Scientist: A phenylalanine in one of the target's loops sits against a tryptophan and a tyrosine of our 69-residue minibinder. The target is an ABC transporter ATP-binding protein from Bacillota.

Its sequence is: MIEIKNLNYTVGDKKILKNISLHIEEGSMTCIIGPNGCGKTTLLSHISRRIYSQNSVFYKGKPVETIPRSTYAKEVAVMVQQGMGMVGELKAEQVVLMGRYPFKERFADYSAHDYDMVRQSMEMTGSIPLWGREMKQMSGGEKQRILIAKAFTQEPELLLMDEPTNHLDVKYKLALMENLKKFHTHGTVIIVLHDLSLAARYCDHSIVMKNGEICYHGKTSDILTAEKMSEIFEVSFYTATHEGKRFLYC

The starting binder is: GPNVQWFLVELEAIIISDGSIEEMRRYYAEAYDYGLKVLPEGKKEEFKKLYKEAKAKLEEYAKYIEKDQ

How do they meet?

Colleague: All structures and binding effects here are predicted by computation, not measured in a laboratory. That phenylalanine is target Phe107, met by binder Trp6 and Tyr34. The binder's first helix also lies along target Leu90, Gln94, Met98 and Tyr101. Its second helix reaches target Arg69 and Arg106, and its third reaches Met84. Each step edits the parent sequence, meaning the best design so far.

Scientist: What does E10L do in the first helix?

Colleague: It ranks worse. Binder Glu10 forms a salt bridge with target Lys104, hydrogen-bonds to Tyr101 and rests against Phe107. Leucine can make neither polar interaction, which may be the cost, though the variant cannot be placed reliably.

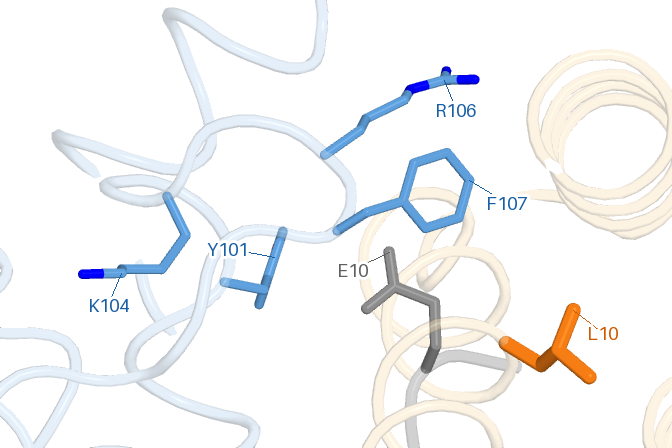
E10L is shown near target Tyr101, Lys104 and Phe107, with the old side chain gray, the new one orange and target residues blue. The close-ups each come from a single predicted structure, whose polar contacts are dashed; the discussion ignores those that don't recur across predictions.

Scientist: And V9Y, next door?

Colleague: That ranks lower. Binder Val9 fits against target Gln94 and Met98. A tyrosine ring may be too bulky there, but with no dependable pose, crowding is only an inference.

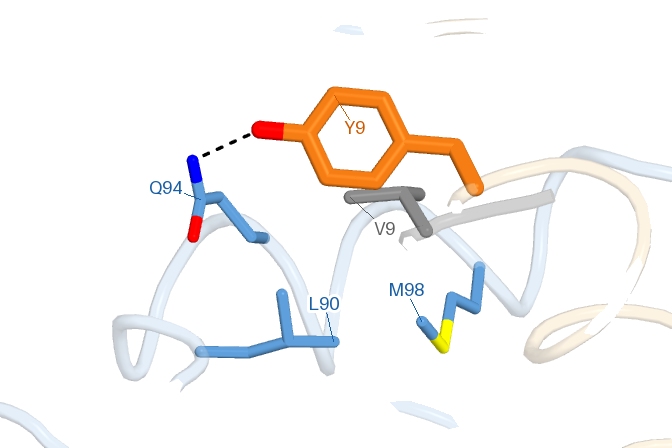
V9Y is shown with target Leu90, Gln94 and Met98.

Scientist: How about E23W in the second helix?

Colleague: It is predicted to be harmful. Binder Glu23 lies against target Arg69 and pairs with its positive charge. Where tryptophan would sit is uncertain, but a neutral ring cannot keep that salt bridge.

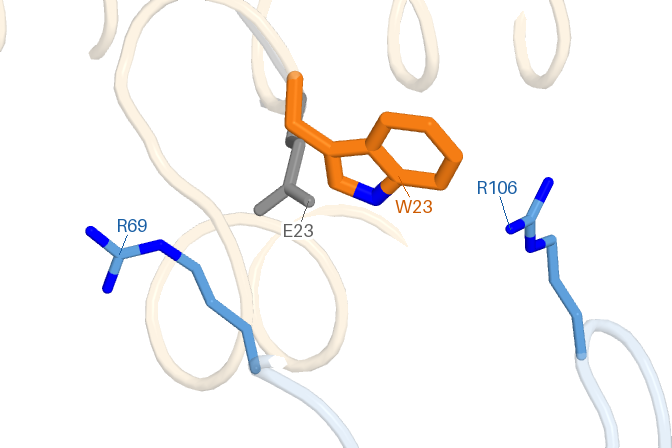
E23W is laid onto the earlier design's pose, beside target Arg69 and Arg106.

Scientist: What happens with V9K+A13K, both in the first helix?

Colleague: The pair ranks worse. Binder Val9 and Ala13 both touch target Met98, and Ala13 also meets Tyr101. Long, charged lysines probably suit this largely nonpolar patch poorly, although no reliable pose emerges and either edit could be responsible.

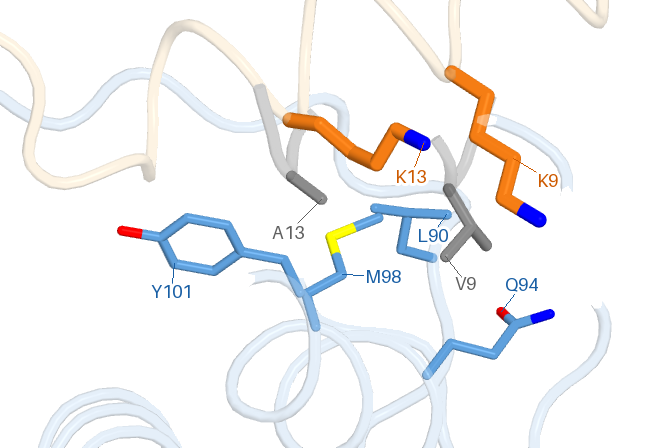
V9K+A13K is shown with target Leu90, Gln94, Met98 and Tyr101.

Scientist: And E10Q+K67R?

Colleague: It ranks lower, and its placement is unclear. Glutamine keeps roughly the shape of binder Glu10 but lacks the charge that attracts target Lys104. Binder Lys67, in the third helix, only grazes target Val11, so I suspect the lost charge, though this step doesn't separate the edits.

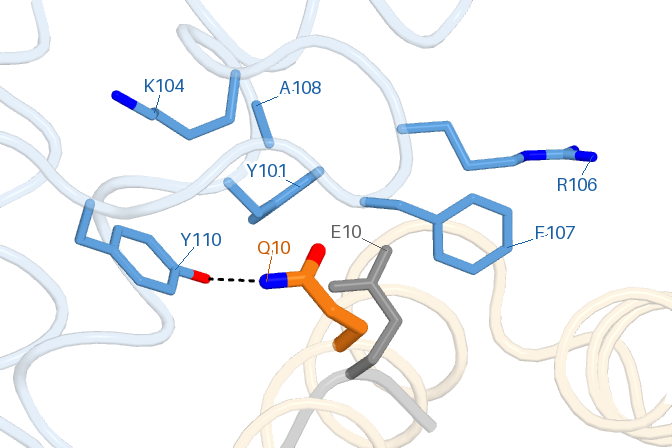
E10Q is shown near target Tyr101, Lys104 and Phe107.

Scientist: What about E10W+D18N?

Colleague: That combination is predicted to be harmful. Tryptophan again removes the partner of target Lys104. Binder Asp18, in the loop after the first helix, bonds to target Arg69 through its own backbone, which asparagine could in principle still do. There is no trustworthy pose to check, and neither edit can be blamed alone.

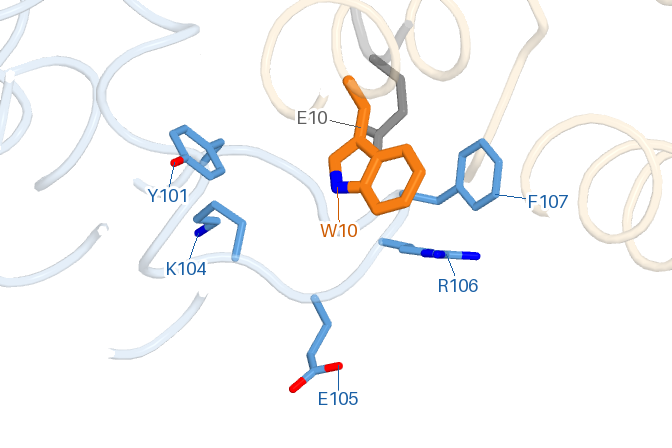
E10W is shown beside target Tyr101, Lys104 and Phe107.

Scientist: How does E12N+E53R fare?

Colleague: It ranks far better and becomes the parent sequence. Binder Glu12, in the first helix, bonded to the backbone of target Met86. Asn12 bonds to the Val87 backbone while staying against Met86, Leu90 and Met98. A short, neutral amide may be easier to bury among these nonpolar residues than an acid. Position 53, in the third helix, has no stable target contact before or after at this step, but the credit belongs to the pair.

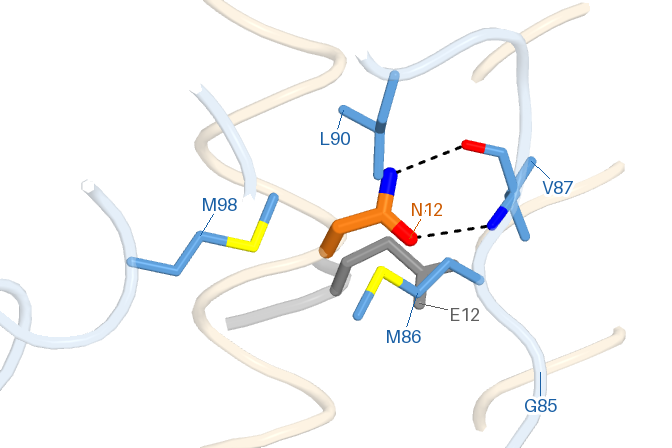
E12N is shown with target Met86, Val87, Leu90 and Met98.

Scientist: What does Y64E+D68L do in the third helix?

Colleague: It ranks higher, so both edits carry forward. In the parent sequence, neither position holds a steady contact. Binder Leu68 now nestles against target Arg50 and Ile51, and its backbone bonds to Tyr9. Nearby, binder Ile65 gains contact with target Arg50, and binder Gln69 bonds to the target's Tyr52 backbone. Leucine plausibly anchors this end through nonpolar packing, though Glu64, still without a stable contact, could contribute indirectly.

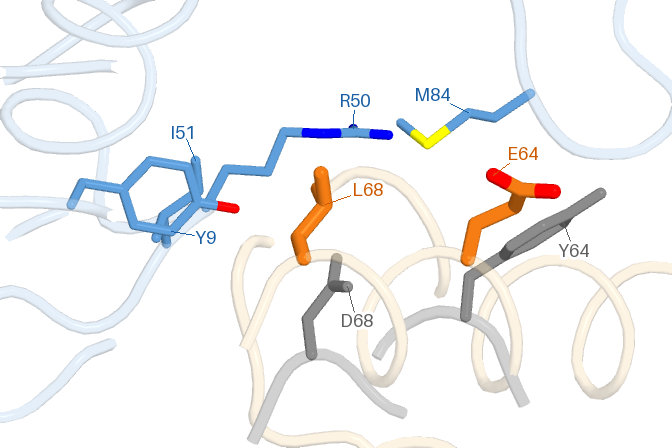
Y64E+D68L is shown near target Tyr9, Arg50, Ile51 and Met84.

Scientist: And A54V, in the same helix?

Colleague: It ranks about the same and isn't kept. Binder Ala54 brushes target Met86, and valine brushes Val87. Neighboring contacts rearrange, but this position seems too peripheral for a little extra bulk to matter.

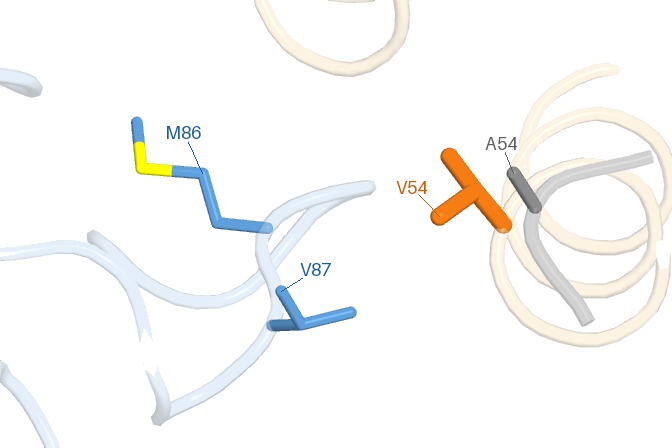
A54V is shown beside target Met86 and Val87.

Scientist: What does E10L do in the current parent sequence?

Colleague: It ranks worse here too. Binder Leu10 leans on target Phe107, but the Lys104 salt bridge is gone. Binder Gln5 and Tyr27 gain packing, while distant Gln69 loses its hydrogen bonds to the target backbone. The added packing apparently doesn't repay the lost polar interactions.

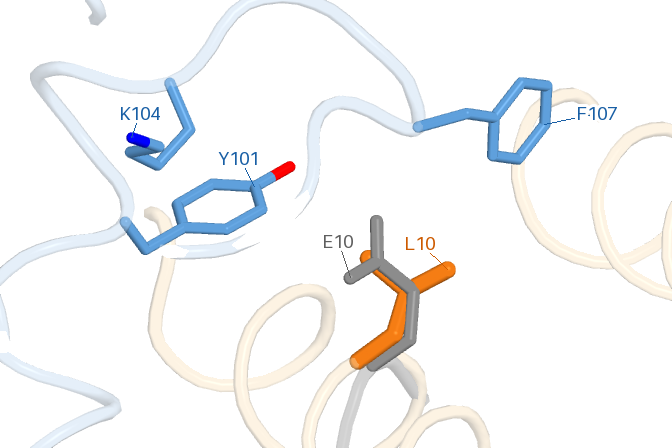
E10L is shown with target Tyr101, Lys104 and Phe107.

Scientist: How about Y34S+Y61E?

Colleague: That ranks far lower. Binder Tyr34, in the second helix, rests on target Phe107, and binder Tyr61, in the third, covers target Met84. Small serine and charged glutamate are probably poor substitutes for broad rings against nonpolar partners. The variant has no dependable pose, and I can't say which loss matters more.

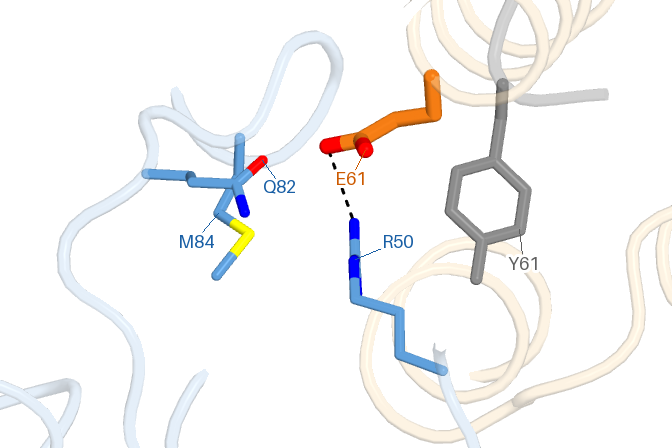
Y61E is shown near target Arg50, Gln82 and Met84.

Scientist: What about I15T in the first helix?

Colleague: It is predicted to be harmless, with no clear gain, so Ile15 stays. Both side chains only skim target Met84 and Gly85, which may explain why a smaller, more polar residue is tolerated.

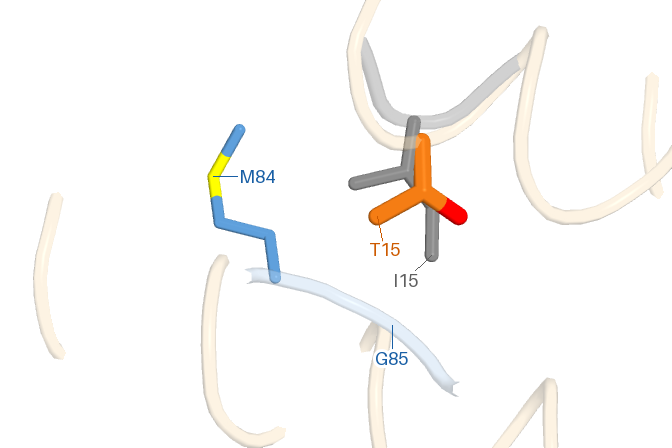
I15T is shown beside target Met84 and Gly85.

Scientist: And L8Y, earlier in that helix?

Colleague: It ranks far worse. Binder Leu8 sits against target Met86 and Leu90. Tyrosine keeps the Leu90 contact and adds hydrogen bonds to Glu89 and the Met86 backbone. However, binder Asn12 loses its bonds to the backbone of target Met86 and Val87. The larger ring seems to make its own contacts at the expense of a neighbor's more valuable ones.

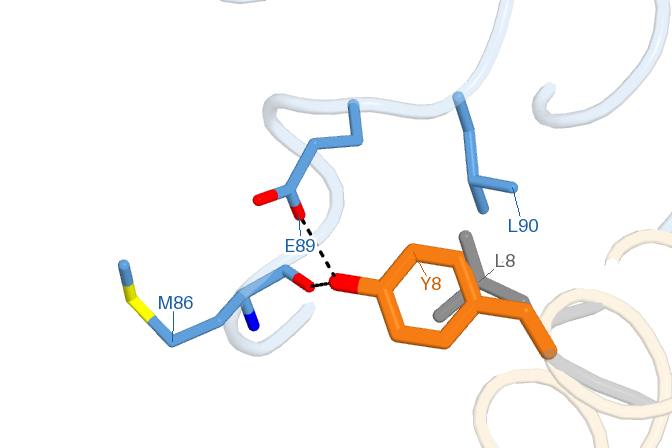
L8Y is shown with target Met86, Glu89 and Leu90.

Scientist: What does D18Q do in the loop?

Colleague: It is predicted to be helpful and joins the parent sequence. Binder Gln18 keeps its backbone bond to target Arg69, and now also touches Val78 and hydrogen-bonds to Gln154 and the Val76 backbone. Glutamine is longer than aspartate and can donate hydrogen bonds, which probably allows this. Binder Ile15 and Ile16 also settle against target Gly85 and Val80, respectively.

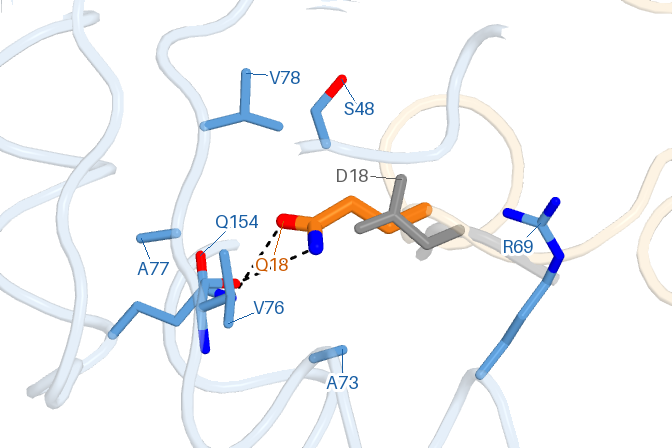
D18Q is shown near target Arg69, Val76, Val78 and Gln154.

Scientist: How does E10K+E30N fare?

Colleague: It ranks lower. Binder Glu10 loses its salt bridge to target Lys104, and Glu30, in the second helix, loses its bridge to target Arg106. The new lysine turns to target Tyr110 and the Ala108 backbone, while the asparagine meets Phe107. Binder Trp6 and Val9 also pick up target Tyr110, as binder Ala13 and Ile14 leave target Tyr101. The lost charge pairs are a likely cause, though the edits' shares are unknown.

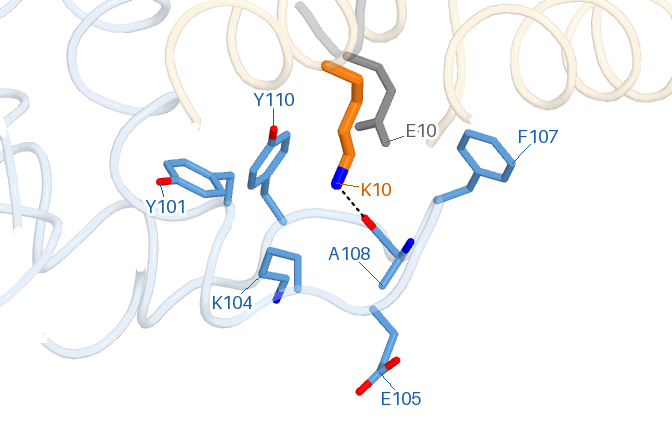
E10K is shown with target Lys104, Phe107, Ala108 and Tyr110.

Scientist: Which design is best overall?

Colleague: The one carrying E12N+D18Q+E53R+Y64E+D68L. It ranks far higher than the start, and its interface is confidently predicted. Here binder Arg53 also touches target Met86 and forms a salt bridge with Glu89.

Its sequence is: GPNVQWFLVELNAIIISQGSIEEMRRYYAEAYDYGLKVLPEGKKEEFKKLYKRAKAKLEEYAKEIEKLQ

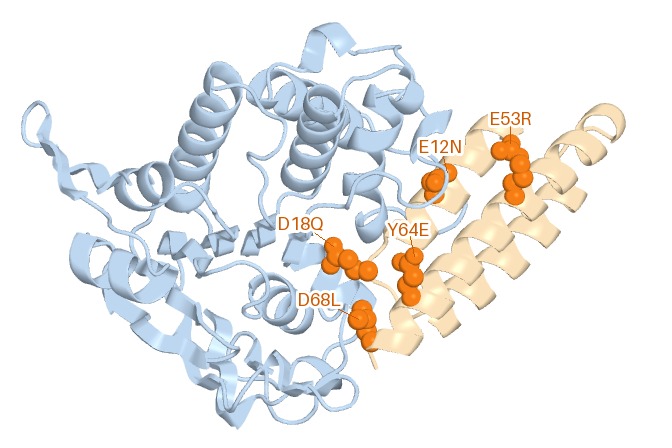
The whole final complex is shown with the target pale blue, the binder pale orange and side chains that differ from the start as orange spheres.

Scientist: So what does this target want from a binder?

Colleague: The predictions favor a first helix with compact nonpolar residues at 8, 9 and 13, facing target Leu90, Met98 and Tyr101. They favor neutral amides that reach the target backbone: Gln18 and, judging from a paired edit, Asn12. Position 10 does best as glutamate, opposite target Lys104, and glutamates at 23 and 30 look worth keeping. With less certainty, they favor aromatic rings at 6 and 34 against target Phe107 and at 61 against Met84, plus leucine at 68 by target Arg50 and Ile51. Binder positions 15 and 54 tolerate the modest edits tried.

The predictions argue against tyrosine at 8 or 9, lysines at 9 and 13 together, removing the acid at 10, and giving up the rings at both 34 and 61. They also suggest judging each new contact by what its neighbors lose.